# Nanobody mutations against a Bacillus cereus group-specific protein

The target is a group-specific protein from the Bacillus cereus group.

Target sequence: MNSFKVFIALKDGKYLEVEENMIKLNREQYFSCLSNSLITESFINVGHLFICVDEIQSIQVFSTGGTVENDNL

Starting nanobody (numbered sequentially, like the target): QVKLQQSGGGLVQPGGSLRLSCAASESISGIYIMGWYRQAPGNQRELVATIIITGVINYADSVKGRFTISRDNAKNTVYLQMNNLEPGDTAVYYCNLAVYRGLRPVQDYWGQGTQVTVSS

In silico complex, binder last:
């Protein structure tokens, strides 16, 4: 099982940070699913968030033990 | 609703080869991952190899270079070619299919399991 930190920049200038836990996918597989979802879906679930794809400007994914903290500093 | 039919497996000498196959009973819409897990007596079930529908593969370190996973999209089937088998590869091998909605596994199907025994 793997964990990731996911950072989402929204088109309105907000920045979200969410943790994904207990993921069977490795980072590359997770990113492949994410990339496909951004093309095929109107909304995506990331951690506890449900986000409209049209609101997303960029997404970054880091493995557990990355240098970035949760978004609610 | 989705059934996974496993075939292959058996008894082989060290250094030998086996090929496992796993066929899904129907086509899966959306993103899904198929692959193989194994469980030896007294151990937890562990990942062996998985392939996502987009083609990205994940191998356990212990099988890299010896095992090859492949997919036949037309038959909804994945194959595991196991070469240079070692006694430590002895386990029950389970096929798994996980259907994803976005980034969440929403359905999780398991095959019946097949014994692989590597013994001289």
């Amino acid at each position: 099982m793997n964990s990731f930190k996911v950072f989402i920049a929204l088109k309105d200038g907000k920045y979200l940070e969410v943790e994904e836990n207990m993921i069977k996918l490795n980072r590359e597989q997770y990113f492949s699913c994410l990339s496909n979802s951004l093309i095929t879906e109107s909304f995506i679930n990331v951690g506890h968030l449900f986000i409209c794809v049209d609101e997303i400007q960029s997404i970054q994914v880091f493995s557990t033990g990355g240098t970035v903290e949760n978004d609610n500093l | 609703q989705v059934k996974l039919q496993q075939s292959g497996g058996g008894l082989v000498q060290p250094g030998g080869s086996l090929r496992l196959s796993c066929a899904a009973s129907e086509s899966i819409s959306g993103i899904y991952i198929m692959g193989w897990y194994r469980q030896a007596p007294g151990n937890q079930r562990e990942l062996v190899a998985t392939i996502i529908i987009t083609g990205v593969i994940n191998y356990a370190d212990s099988v890299k270079g010896r095992f090859t996973i492949s997919r036949d999209n037309a038959k909804n089937t994945v194959y595991l070619q196991m070469n240079n088998l070692e006694p430590g590869d002895t386990a029950v091998y389970y096929c798994n299919l996980a259907v994803y909605r976005g980034l969440r596994p929403v359905q999780d199907y398991w095959g019946q399991g097949t014994q692989v025994t590597v013994s001289s």

Every structure and effect described here comes from computational prediction, and none is measured.

## Trial 1: N58K

N58K is a predicted loss for binding. It puts a long, positively charged side chain in place of a small amide in the binder's CDR2. Neither the starting design nor this variant docks convincingly, so no contact can explain the difference.

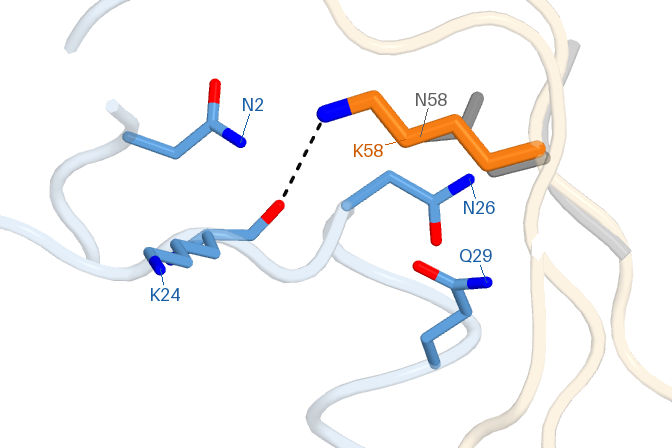
N58K near target Lys24, Asn26 and Gln29, with the old side chain gray, the new one orange and target residues blue. Dashes in these pictures mark polar contacts in a single prediction; the text goes by what most predictions agree on, which may be fewer bonds.

## Trial 2: L103E

The interaction between the target and the L103E variant is predicted to suffer. A hydrophobic CDR3 residue becomes acidic, but the placement is still too uncertain to interpret. The starting sequence remains the working design.

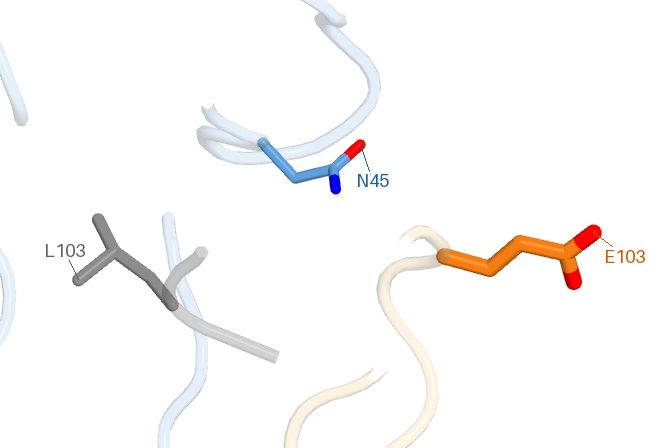
L103E near target Asn45, with the old binder superposed on the new pose.

## Trial 3: I31M, I33L and L103G

With I31M, I33L and L103G, predicted binding comes out stronger than for the working design, and all three are kept. A well-defined complex now appears. In CDR1, Met31 lies against target Ser32, Cys33 and Asn36 on a helix, while Leu33 makes a hydrophobic contact with target Leu25. Gly103 in CDR3 just grazes target Ile23, Leu25, Tyr30 and Cys33. Removing its side chain may let the loop settle closer, though the three contributions cannot be separated.

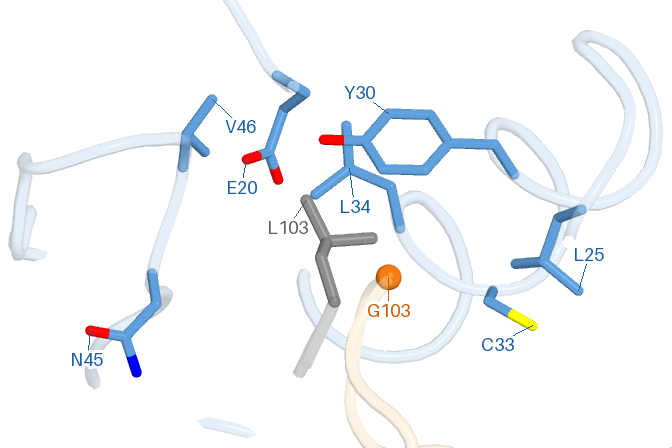
L103G among target residues including Leu25, Tyr30 and Cys33.

## Trial 4: L33R, N58Q and R104E

Together, L33R, N58Q and R104E are a large predicted loss, and the defined pose disappears. In the working design, Arg104 of CDR3 forms a salt bridge with target Glu20 and hydrogen-bonds to the backbone of target Gly47, so a glutamate would set like charges together. Arg33 also brings charge to the contact with target Leu25, and Gln58 lengthens the residue resting on target Asn26. Any of these could be responsible.

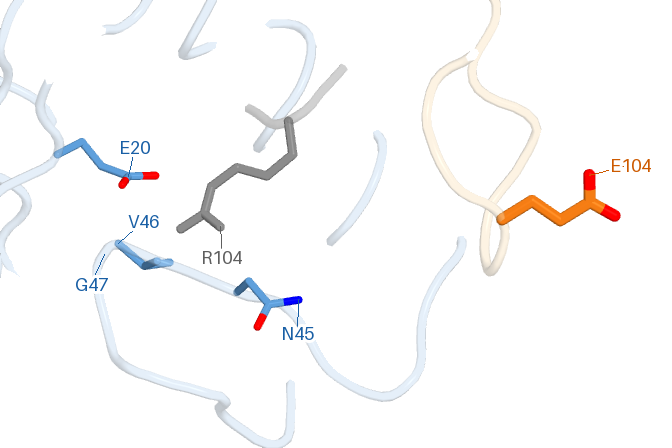
R104E near target Glu20, Asn45 and Gly47, with the variant superposed on the earlier pose.

## Trial 5: I52L

The modelled interaction benefits from I52L, which joins the working design. In CDR2, Ile52 packs against target Cys33; leucine keeps that contact and adds target Gln29, one helical turn away. The two side chains are equal in size, so moving the branch away from the backbone probably gives a better fit to the helix.

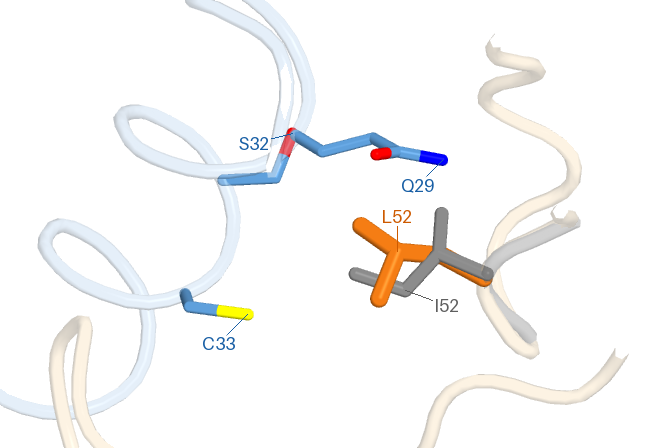
I52L beside target Gln29, Ser32 and Cys33.

## Trial 6: I51D, N58T and Y100D

With I51D, N58T and Y100D, computed binding comes out far weaker than for the working design, with no reliable pose. Tyr100 in CDR3 covers target Leu25 and Cys33, a nonpolar surface that suits a ring much better than a carboxylate. Ile51 only brushes target Gln29, but aspartate there could disturb the nanobody's own packing. Thr58 alters the contact with target Asn26, further clouding the cause.

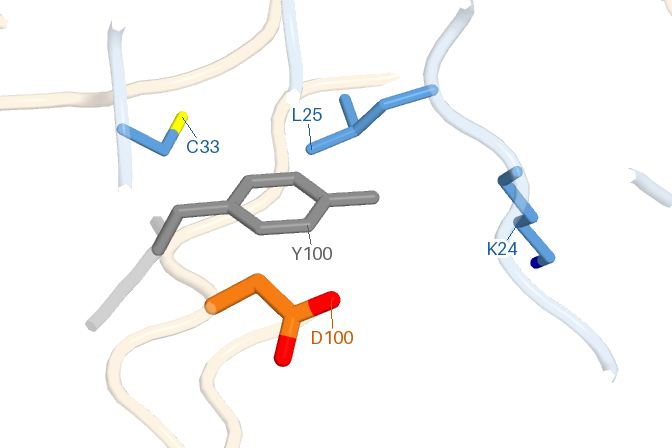
Y100D near target Lys24, Leu25 and Cys33, with the variant superposed on the earlier pose.

## Trial 7: N58W

N58W is an expected loss for binding. The tryptophan retains the asparagine's contact with target Asn26 and also reaches target Glu69, so the contacts alone do not explain the decline. Since lysine also fared worse, a compact side chain may simply suit this polar spot.

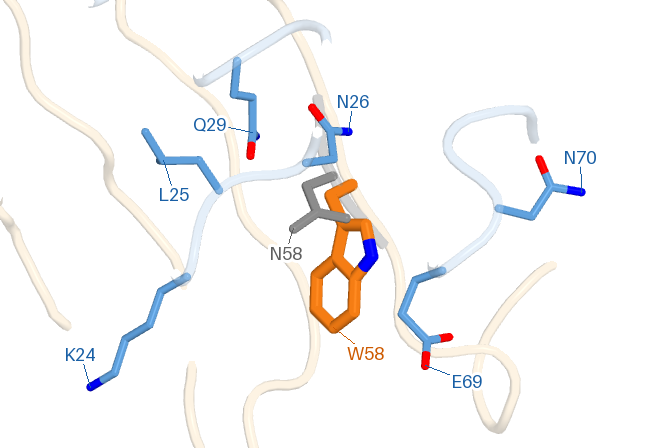
N58W with target residues including Asn26 and Glu69.

## Trial 8: Y100W

The predicted interaction suffers with Y100W. The larger ring keeps target Leu25 and Cys33 and adds Ile23 and Tyr30. The binder's CDR3 backbone even gains hydrogen bonds, from Gly102 to target Asn45 and from Gly103 to target Ser37. Nothing here accounts for the loss, a reminder that touching more of the target need not mean fitting it better.

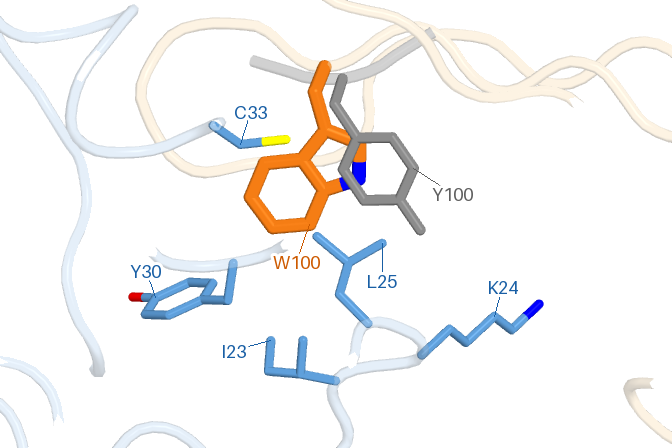
Y100W among target Ile23, Leu25, Tyr30 and Cys33.

## Trial 9: M31I, L33E and G103L

With M31I, L33E and G103L, predicted binding comes out much weaker, and the pose becomes uncertain. Two mutations restore starting residues, removing the methionine that lies on target Cys33 and Asn36 and adding bulk where Gly103 skims the surface. The third places an acid at the contact with target Leu25. The combination cannot tell us which matters most.

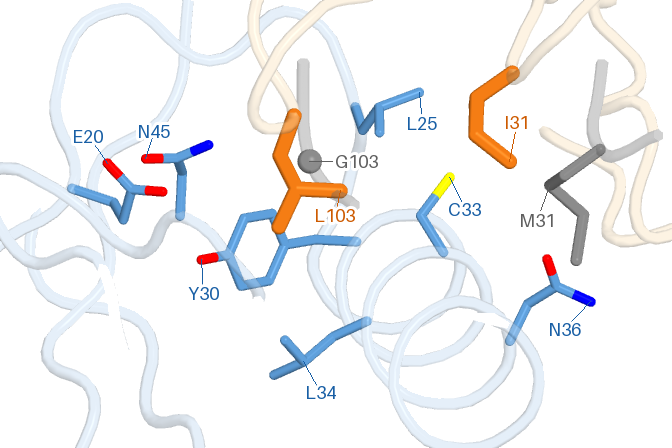
G103L and M31I with target residues including Leu25, Tyr30, Cys33 and Asn36.

## Trial 10: R101G

R101G is a predicted gain for binding and is carried forward. It gives up a CDR3 salt bridge to target Glu41, leaving a glycine in only glancing contact with target Ser37 and Glu41. Elsewhere, the binder's Tyr37 now packs against target Lys24, its Asn96 hydrogen-bonds to that lysine, and its Gly102 makes a backbone-to-backbone hydrogen bond with target Asn45. A backbone hydrogen bond from binder Ile57 to target Asn26 is lost. Glycine's flexibility plausibly lets the binder reseat in a way worth more than the salt bridge.

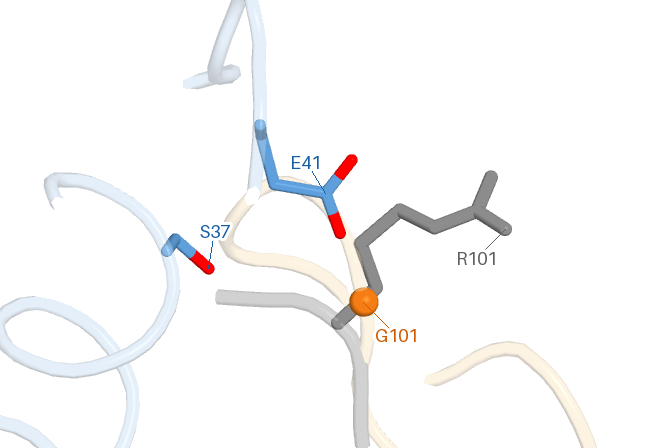
R101G beside target Ser37 and Glu41.

## Trial 11: I28V, G102N and V106T

The computed interaction benefits from I28V, G102N and V106T, and all three enter the working design. Asn102 preserves the glycine's backbone hydrogen bonds to target Asn45, on a strand. It adds packing and hydrogen bonds with target Glu41, plus a hydrogen bond to the backbone of target Phe43. An amide suits this site because it can both donate and accept. Positions 28 in CDR1 and 106 in CDR3 make no consistent target contact before or after, so Asn102 is the likeliest contributor, although it is not tested alone.

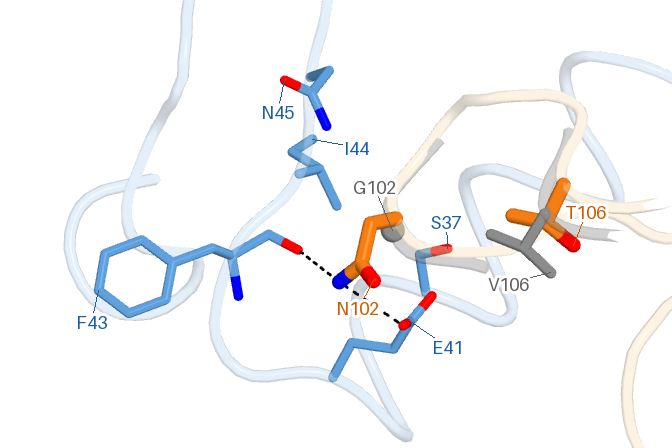
G102N and V106T, with target residues including Glu41, Phe43 and Asn45.

## Trial 12: L33W, T50D and Y100V

With L33W, T50D and Y100V, modelled binding comes out far weaker than for the working design, and no dependable pose remains. Tryptophan enlarges the residue lying on target Lys24 and Leu25, while valine removes the ring over target Leu25 and Cys33. In CDR2, aspartate replaces the hydroxyl that hydrogen-bonds to target Gln29. Three neighboring contacts change at once, so the cause is unresolved.

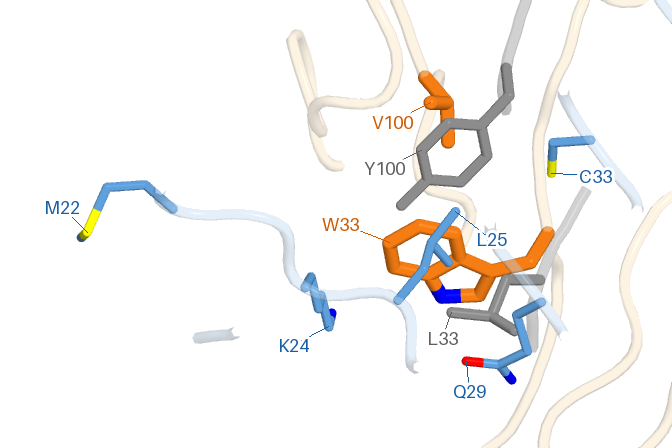
L33W and Y100V with target residues including Lys24, Leu25 and Cys33.

## Trial 13: L33E, L52I and N102G

L33E, L52I and N102G amount to a large predicted loss, again without a credible pose. The reversions give up leucine's fit against target Gln29 and Cys33 and the amide's bonds to target Glu41 and Phe43. Earlier designs dock well with Ile52 and Gly102, which casts suspicion on Glu33. Despite the nearby target Lys24, an acid may be poorly tolerated against target Leu25.

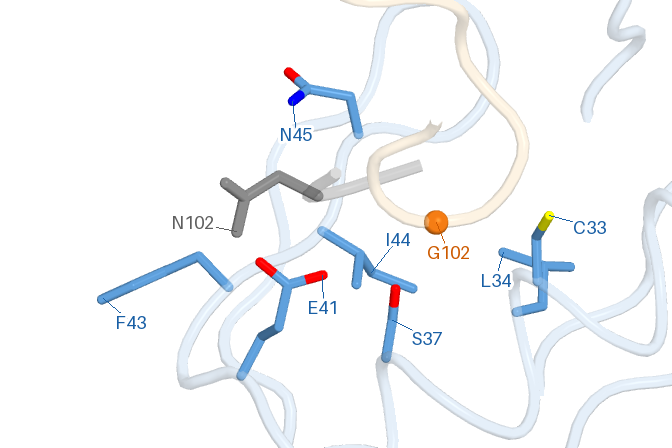
N102G near target Glu41, Phe43 and Asn45, with the variant superposed on the earlier pose.

## Trial 14: L33W, T50S and L52I

The interaction with the L33W, T50S and L52I variant is predicted to suffer badly. Yet the contacts persist: Trp33 lies on target Lys24 and Leu25, Ser50 hydrogen-bonds to target Gln29, and Ile52 meets target Gln29 and Cys33. The binder's Tyr37 switches from packing on target Lys24 to hydrogen bonding with it, while its Ala98 and Thr54 gain packing on target Lys24 and Ser32, respectively. These small rearrangements do not explain so large a drop.

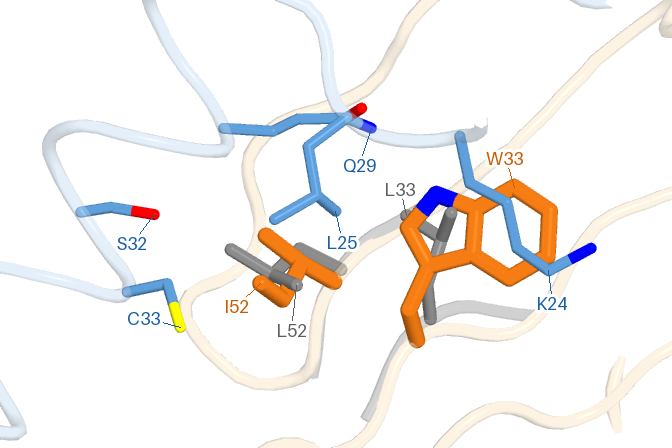
L52I and L33W with target residues including Lys24, Leu25, Gln29 and Cys33.

## Trial 15: Y100W, N102G and G103E

With Y100W, N102G and G103E, expected binding comes out far weaker, and the docking is unreliable. Tryptophan has already proved unfavorable alone, and Gly102 lacks the amide that engages target Glu41 and Phe43. Glu103 adds bulk and negative charge where glycine passes close to target Glu20, Met22, Tyr30, Ser37 and Asn45. All three are plausible liabilities.

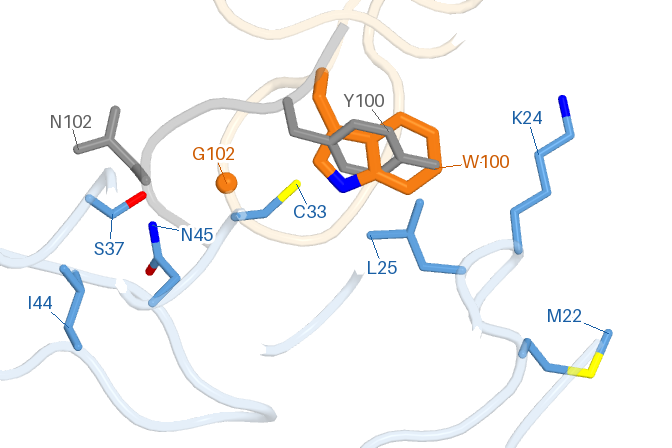
N102G and Y100W with target residues including Leu25, Cys33 and Asn45.

## Trial 16: T50I

T50I by itself is a large predicted loss, leaving no well-defined complex. Isoleucine is branched like threonine but is larger and cannot hydrogen-bond to target Gln29. Losing that bond, crowding the site, or both could be the reason. A hydroxyl is no guarantee, however, since the combination containing Ser50 keeps the bond and still does poorly.

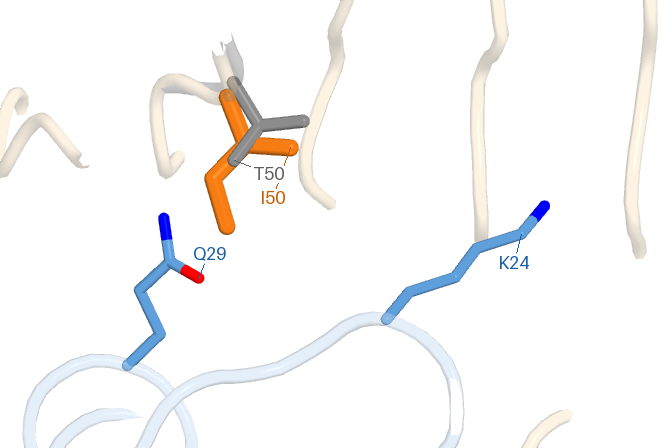
T50I near target Lys24 and Gln29, with the variant superposed on the earlier pose.

## Trial 17: Y100W

The modelled interaction suffers heavily when Y100W is tried on the current working design. Tryptophan again adds target Ile23 and Tyr30 to the contacts with Leu25 and Cys33. This time, the binder's Leu33 and Tyr37 lose their packing on target Lys24, and its Arg45 leaves target Leu73, although its Ile57 regains the backbone hydrogen bond to target Asn26. The bigger ring may nudge the binder out of its preferred seat.

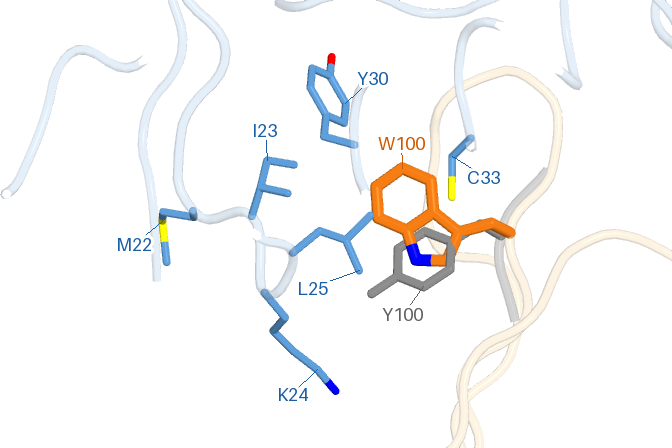
Y100W among target residues including Ile23, Lys24, Leu25, Tyr30 and Cys33.

## Trial 18: I51V

With I51V, predicted binding comes out about equal to the working design, which keeps Ile51. Both side chains make only marginal contact with target Gln29, so removing one carbon probably changes little at the interface.

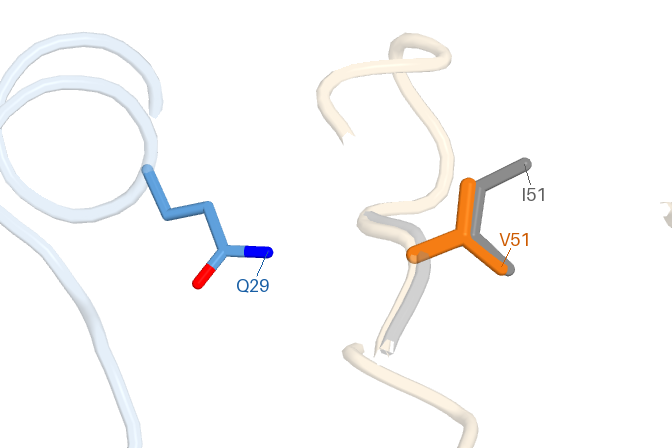
I51V near target Gln29.

## What this target wants from a binder

The best design overall comes from trial 11 and carries I28V, I31M, I33L, I52L, R101G, G102N, L103G and V106T. It has a confidently modelled interface and is predicted to bind far better than the start.

Final sequence: QVKLQQSGGGLVQPGGSLRLSCAASESVSGMYLMGWYRQAPGNQRELVATILITGVINYADSVKGRFTISRDNAKNTVYLQMNNLEPGDTAVYYCNLAVYGNGRPTQDYWGQGTQVTVSS

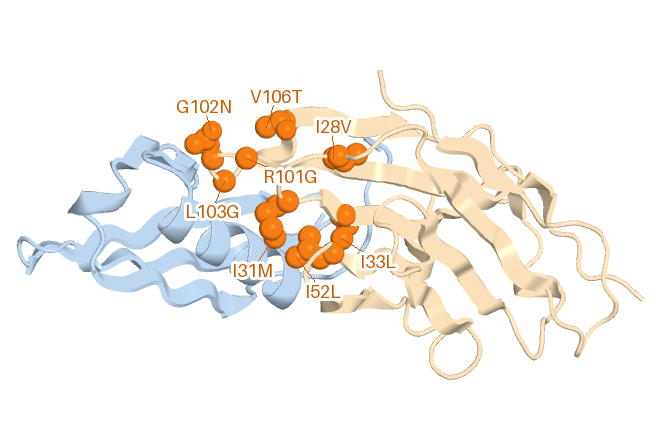
The final complex, with the target pale blue, the binder pale orange and side chains that differ from the start shown as orange spheres.

The predictions favor closely fitted nonpolar side chains over target Leu25 and Cys33: the binder's Met31, Leu33, Leu52 and Tyr100. Leucine outperforms isoleucine at 52, and tyrosine outperforms tryptophan at 100.

Around that patch they favor small polar residues, with Thr50 bonding to target Gln29, Asn58 to target Asn26, and Asn102 to target Glu41, Phe43 and Asn45. Glycines at 101 and 103 probably give CDR3 room to approach the strand. Binder Arg104 pairs with target Glu20, while binder Tyr37, Asn96 and Asp108 surround target Lys24. Framework Tyr37, Arg45 and Trp110 also pack against target Leu73, though none of these three is varied.

The predictions argue against tryptophan at 58 or 100, lysine at 58, isoleucine at 50, and arginine at 101 despite its salt bridge. Charge at 33 or 100 and acids at 103 or 104 also look unfavorable, though that evidence comes mostly from combined mutations.